The target is the head decoration protein: MNNIKKFNGSRQKVVFDSMTLATYPGGVIIDNVDAKARFTDGIIPAGAVVVPSDGKFKIVNADLTATNIKGAIGLVLQDVAIEDFTQSSVVIDATVRIVALPDKEQAGAALLVKELPSLKFI

The starting minibinder is: DLYNRFELRAQIIVDKKDRVKELILNVFSYARGYNDLRIIRFKRPISIEEAERMVDRRAEMIANKGFNVIVFQPIAYLN

Structure prediction before any mutation:
């Protein structure tokens, strides 16, 4: 018999608005320390920037700077619950709606434009 | 068991009248290095219930291959 566990999420904003949408191969595991510190409701929102850190990936828990987004690979595709083993798809090629980004990414959008040239921010 | 875990992350994209304009289906397994993303754009919008049935059908196809499927299907709206 099939084992399907289904979660109906809350309503969320559309972040990505494109005929094309490409994601990082295999997805990522996001380290949960900075994610938990930043997102106290336990959910990483779509559009959060994903950066490399010590051979892993993480969320930025600070106002964005050129330094702390260096090497960013893309943006979280969909709101994900923070768990011990947080898996996420990461968008690497799309049109991105700035107004729908999480607060720090929205405020730092000019930096994201420079660091993520395969994304078109509108 | 992460090796047999697939996640189906669907986005049911609605207009202001809750009519479904677009359905994004992302099926992935980190342990298997699998990631498939499909975008379905409807010429005539469908109901949320119809979109949910499409998500259910996709999940059933994956589960019928012997995998454990975790389905997330938020409703996403345009501002």

All structures and outcomes here are computed predictions, and none has been measured experimentally.

Q: Binder Glu7, on strand 1, grazes target Gln87, while binder Pro74, on strand 4, rests against target Gln12 and Gln78. What is your call on p.Glu7Ser with p.Pro74Arg: keep, cut, or indifferent?

A: Keep; predicted binding improves, and this mutant becomes the template for further substitutions. Ser7 only brushes target Glu83, but Arg74 contacts target Gly9 and Gln12 and forms a salt bridge with Asp79. Binder Gln73 adds a backbone hydrogen bond with target Gly9. Arginine looks the likelier contributor, though this pair cannot settle that.

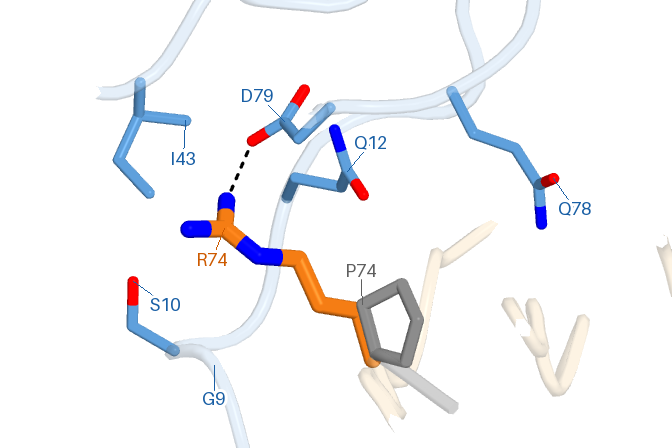
The p.Pro74Arg site, with the old side chain gray, the new one orange, and target residues including Gly9, Gln12 and Asp79 blue. The close-ups each come from a single predicted structure, whose polar contacts are dashed; the description keeps to bonds found in a majority of the models.

Q: Binder Phe28, on strand 2, lies against target Gln87, Ser88 and Ser89. True or false: relative to the template, p.Phe28Tyr would favor binding.

A: False; it is predicted to disfavor binding. Tyr28 retains only target Gln87, and binder Tyr30 stops packing against that residue. The added hydroxyl may fit poorly here.

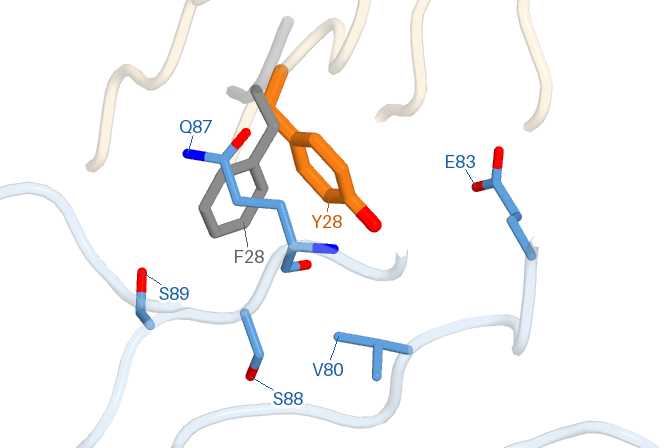
The p.Phe28Tyr site with target Gln87, Ser88 and Ser89.

Q: Binder Gln11, on strand 1, hydrogen-bonds to the target's Leu77 backbone and touches its Gln78. Can the p.Gln11Arg mutant out-bind the template?

A: No, it is predicted to fall short. Arg11 trades both contacts for a salt bridge with target Asp79. That aspartate already pairs with binder Arg74, so a second partner may add little.

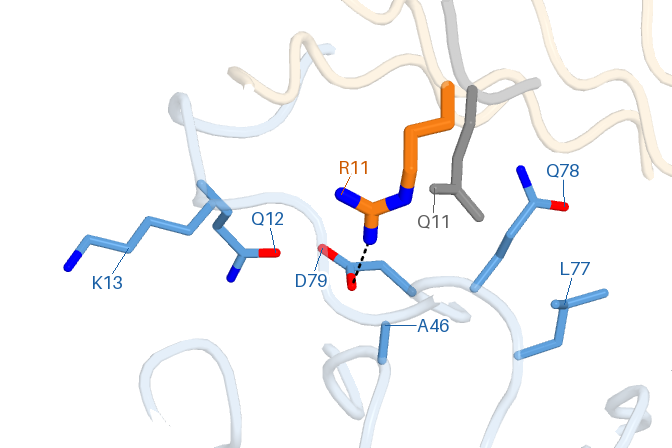
The p.Gln11Arg site with target Leu77, Gln78 and Asp79.

Q: Binder Ile75, on strand 4, leans on target Arg11 and pairs backbones with target Gln12. Make a call on p.Ile75Thr: keep, cut, or indifferent?

A: Indifferent; modelled binding is flat, and Ile75 stays. Threonine preserves both contacts, probably because it is also beta-branched and suits a strand.

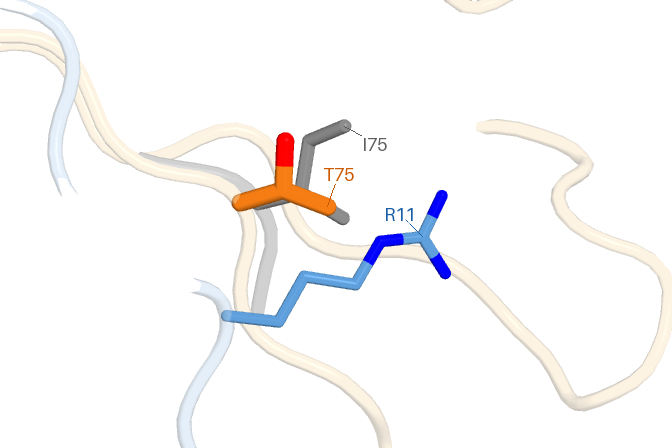
The p.Ile75Thr site with target Arg11.

Q: Binder Arg74 touches target Gly9 and Gln12 and pairs with the charge of Asp79. True or false: the reversion p.Arg74Pro would favor binding.

A: False; computed binding weakens. Of those partners proline keeps only Gln12, and binder Gln73 loses hydrogen bonds to target Lys6 and Gly9. With binder Ser7 unchanged, this isolates a benefit from arginine, plausibly its reach and its easier fit in a strand.

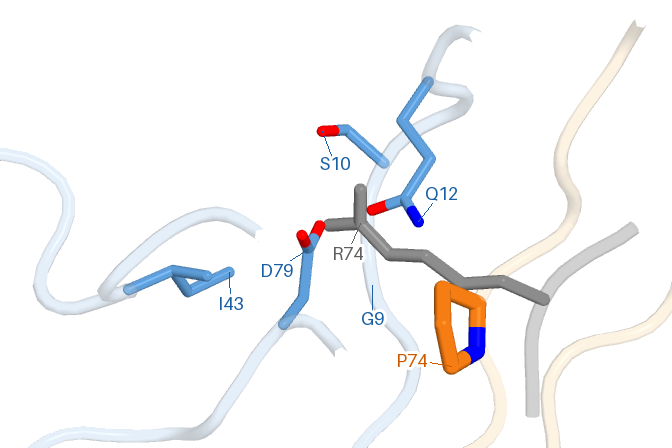
The p.Arg74Pro site with target Gly9, Gln12 and Asp79.

Q: Binder Asn26, on strand 2, hydrogen-bonds to target Ser89. Can the p.Asn26His mutant out-bind the template?

A: No, its predicted binding is weaker. Histidine keeps the bond and adds packing against the same serine, so the contacts do not explain the decline.

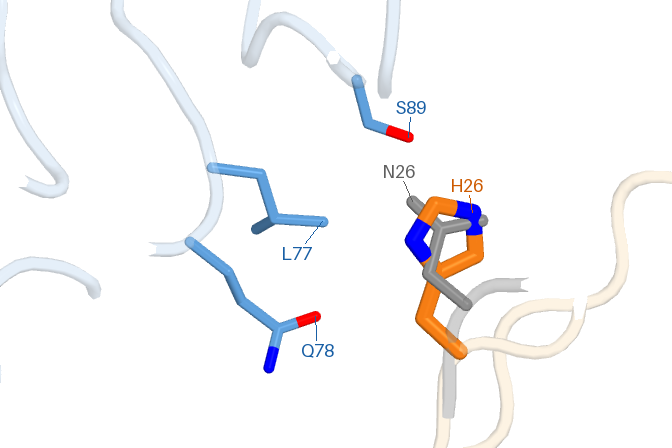
The p.Asn26His site with target Leu77, Gln78 and Ser89.

Q: Binder Glu22, on strand 2, hydrogen-bonds to target Ser18, and Leu78, in the binder's tail, touches target Val14. Keep, cut, or indifferent for p.Glu22Ile with p.Leu78Lys?

A: Cut; predicted binding worsens sharply. The mutant cannot be placed reliably on the target, so its contacts are unknown. Removing a hydrogen-bonding group or putting a charge beside valine could each be responsible.

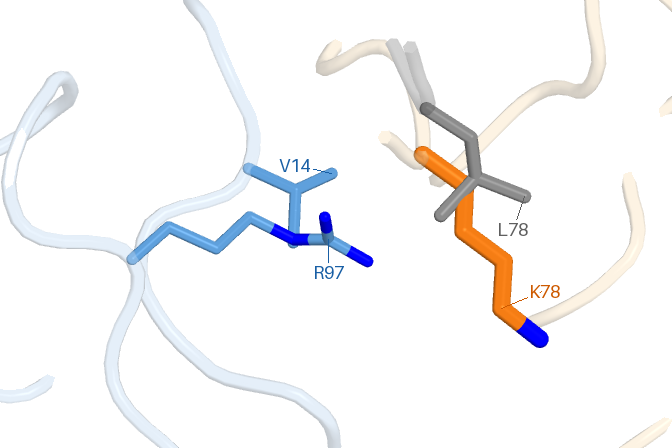
The p.Leu78Lys site, overlaid on the template's pose, with target Val14 and Arg97.

Q: Binder Val69, on strand 4, pairs its backbone with target Asn3 and Lys5. True or false: p.Val69Glu would favor binding over the template.

A: False; it is expected to disfavor binding greatly. The pose changes, those backbone bonds disappear, and Glu69 sits near the like charge of target Glu83. Replacing a strand-favoring valine with an acid probably upsets the pairing.

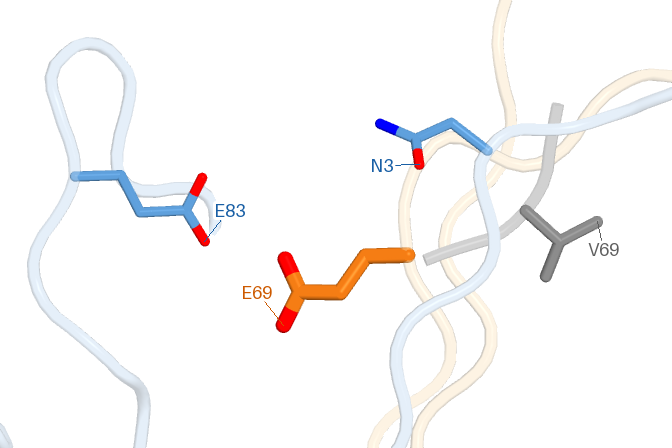
The p.Val69Glu site, with the old binder overlaid on the new pose, beside target Asn3 and Glu83.

Q: Binder Gln11 still contacts the target's Gln78 and Leu77 backbone. Can the p.Gln11Tyr mutant out-bind the template?

A: No, it falls short in the prediction. Tyr11 touches target Gln78 and hydrogen-bonds to the target's Gln12 and Asp79 backbone. Like arginine, it gives up the Leu77 bond, suggesting that glutamine's length and amide suit this spot.

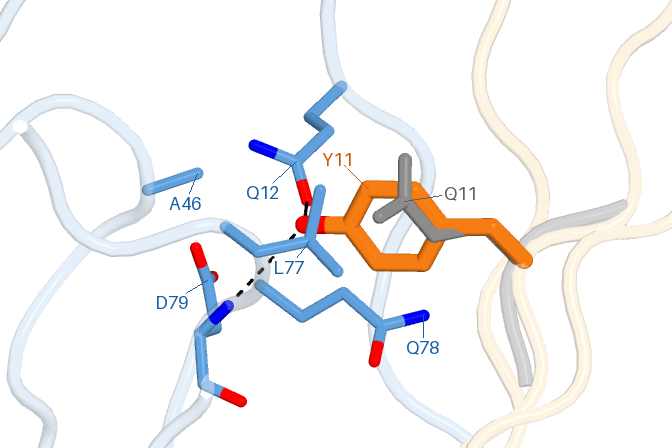
The p.Gln11Tyr site with target Gln12, Leu77, Gln78 and Asp79.

Q: Binder Phe28 covers target Gln87 through Ser89, and Tyr30, in the following loop, meets target Ile29, Phe85 and Gln87. Your call on p.Phe28Leu with p.Tyr30Leu: keep, cut, or indifferent?

A: Indifferent; predicted binding holds level, and the template stands. Leu28 only skims the target, while Leu30 retains target Ile29 and Gln87. Neither ring seems essential, although the two effects could offset each other.

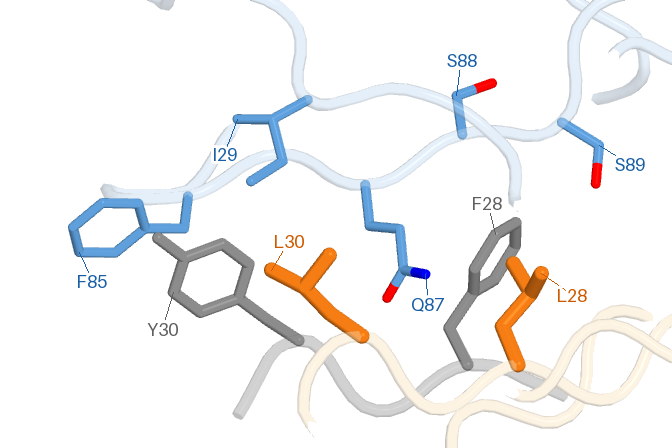
The p.Phe28Leu and p.Tyr30Leu sites with target Ile29, Phe85, Gln87 and Ser89.

Q: Binder Phe72, on strand 4, sits against target Phe7. True or false: relative to the template, p.Phe72Glu would favor binding.

A: True, as computed, and this mutant becomes the template. The Glu72 backbone hydrogen-bonds to target Gln78, binder Asn35 gains bonds to target Thr23 and Tyr24, and binder Leu37 meets target Leu21. Salt bridges to target Asp79 and Glu83 are lost, so the benefit may come from a broader resettling of the interface.

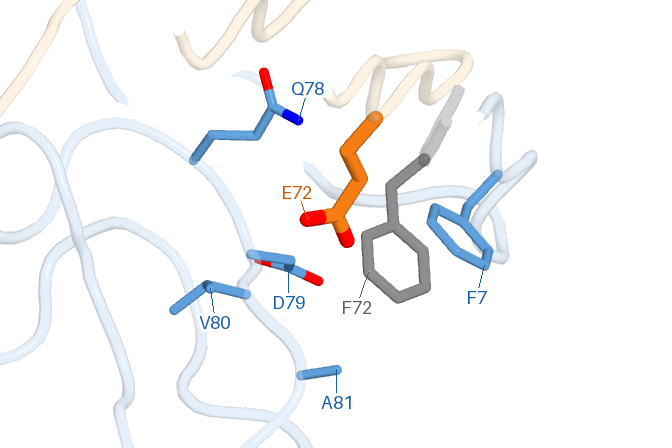
The p.Phe72Glu site with target Phe7, Gln78 and Ala81.

Q: Binder Arg9, on strand 1, touches target Gln78 and hydrogen-bonds to the target's Gln87 backbone. Can the p.Arg9Tyr mutant out-bind the template?

A: No, the prediction is a tie, and Arg9 stays. Tyrosine keeps both contacts and adds target Leu77, Val80, Ser88 and Ser89. Binder Asn35 loses bonds to target Tyr24 and Ser89, perhaps cancelling the gain.

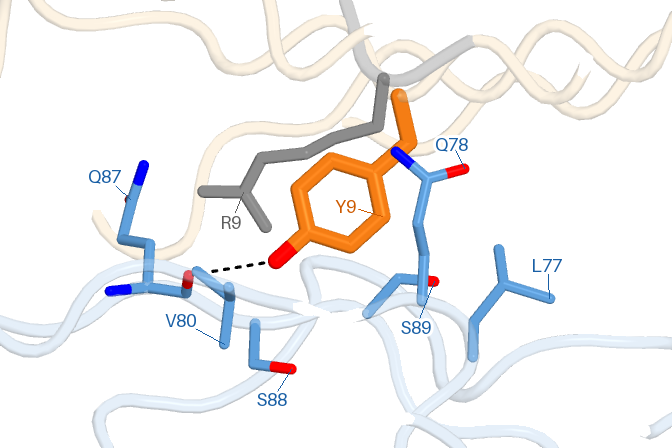
The p.Arg9Tyr site with target Leu77, Gln78, Val80 and Gln87.

Q: Ala63, on the binder's helix, rests on target Ile4. Make a call on p.Ala63Phe: keep, cut, or indifferent?

A: Indifferent; expected binding is about the same, so alanine remains. The ring reaches target Asn3 as well as Ile4, suggesting room for bulk but little reward.

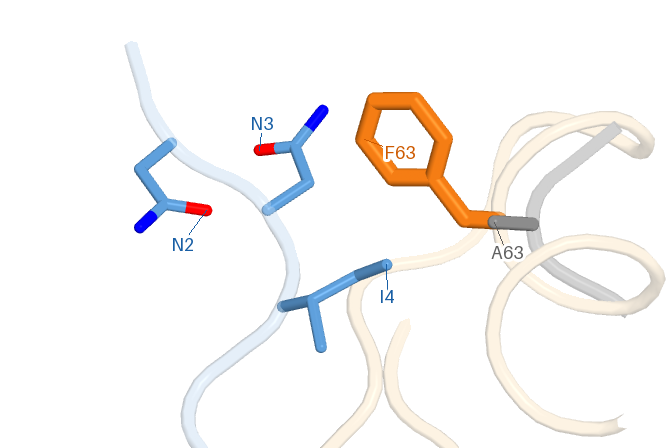
The p.Ala63Phe site with target Asn2, Asn3 and Ile4.

Q: Binder Tyr30 now lies along target Gly27, Val28 and Ile29. True or false: p.Tyr30Pro would favor binding.

A: True; predicted binding improves, and Pro30 enters the template. It keeps those contacts and adds target Gln87, while binder Ser7 and Ala10 gain hydrogen bonds to target Gln87 and Gln78, respectively. Proline may hold the loop in a shape that fits.

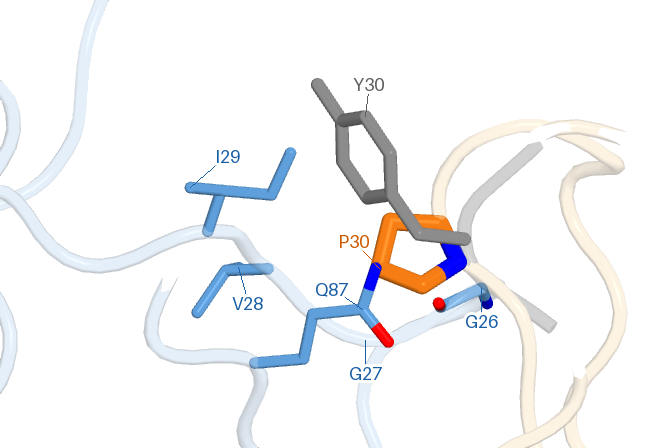
The p.Tyr30Pro site with target Gly27, Val28, Ile29 and Gln87.

Q: Binder Glu72 hydrogen-bonds to the target's Gln78 and Ala81 backbone. Its neighbor Gln73 bonds to target Lys6 and Asn8 and pairs backbones with Phe7 and Gly9. Can p.Glu72Gln with p.Gln73Ser out-bind the template?

A: No, modelled binding falls short. Gln72 exchanges its bonds for contact with target Phe7, and Ser73 retains only the backbone pairing. Serine is probably too short to replace glutamine, but either substitution could carry the cost.

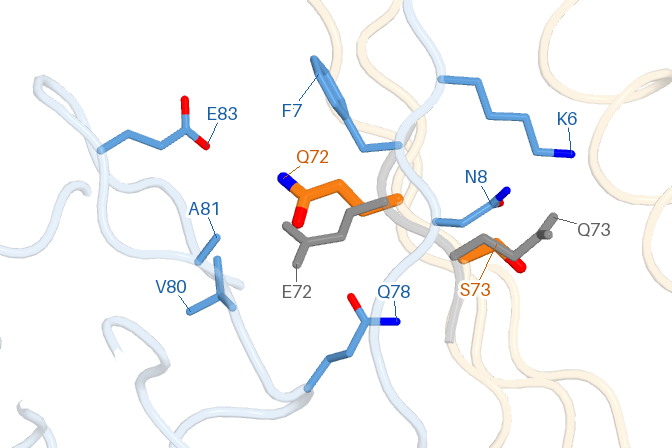
The p.Glu72Gln and p.Gln73Ser sites with target Lys6, Phe7, Asn8 and Ala81.

Q: Binder Leu37, on strand 3, touches target Leu21, and binder Glu72 bonds to target Gln78 and Ala81. Keep, cut, or indifferent for p.Leu37Phe with p.Glu72Ser?

A: Cut; computed binding is far weaker. Phe37 still meets target Leu21, but binder Ile39 no longer does, and Ser72 keeps only the bond to target Gln78. Crowding by the ring, serine's shorter reach, or both may be responsible.

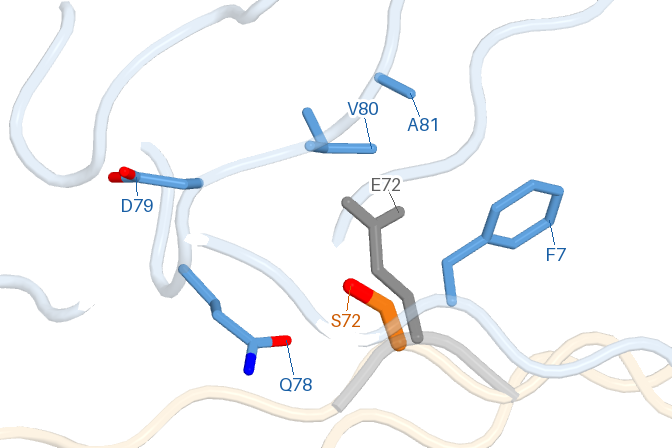
The p.Glu72Ser site with target Phe7, Gln78 and Ala81.

Q: Binder Ala63 touches target Asn2 and Ile4, and binder Ala76, on strand 4, touches target Gln12. True or false: p.Ala63Val with p.Ala76Leu would favor binding.

A: False; predicted binding drops steeply. Val63 meets target Asn3 and Ile4. Leu76 adds target Val14, which loses its contact with binder Ile13. Since position 63 tolerates phenylalanine, crowding by leucine is plausible, though valine also suits helices poorly and neither is tested alone.

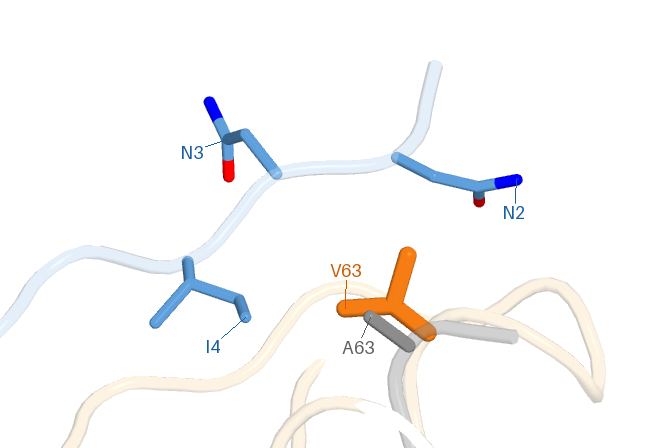
The p.Ala63Val site with target Asn2, Asn3 and Ile4.

The best design carries p.Glu7Ser, p.Tyr30Pro, p.Phe72Glu and p.Pro74Arg. Its interface is modelled with confidence, and it is predicted to bind far better than the start: DLYNRFSLRAQIIVDKKDRVKELILNVFSPARGYNDLRIIRFKRPISIEEAERMVDRRAEMIANKGFNVIVEQRIAYLN

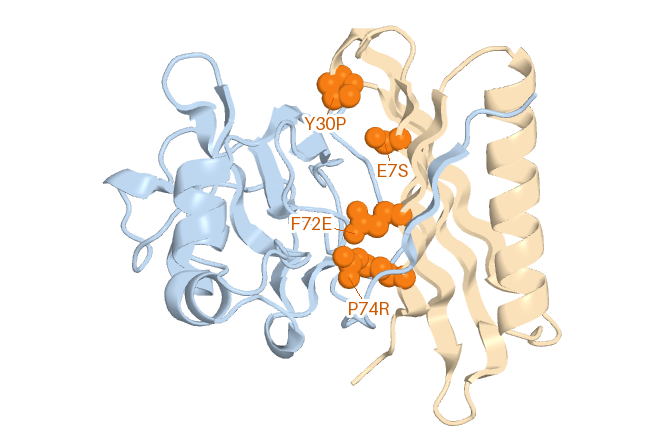
The final complex, with the target pale blue, the binder pale orange, and side chains that differ from the start as orange spheres.

The predictions favor a binder whose residues 69 to 77 pair backbones with the target between Asn3 and Val14. Along that binder stretch they prefer strand-forming valine at 69, glutamate at 72 to reach the target's Ala81 backbone, and arginine at 74 near target Gly9 and Asp79. Glutamine at 73 probably helps through target Lys6 and Asn8, while 75 accepts isoleucine or threonine.

Elsewhere on the binder they favor amide side chains at 11 and 26, a nonpolar residue at 28, and proline at 30 against target Gly27 through Ile29. Extra aromatic packing at 9 or 63 brings no predicted gain.

They argue against glutamate at 69, proline at 74, tyrosine at 28, and larger residues at 11 or 26. The paired substitutions at 22 and 78, 37 and 72, and 63 and 76 are also best avoided, although the fault within each pair is unresolved.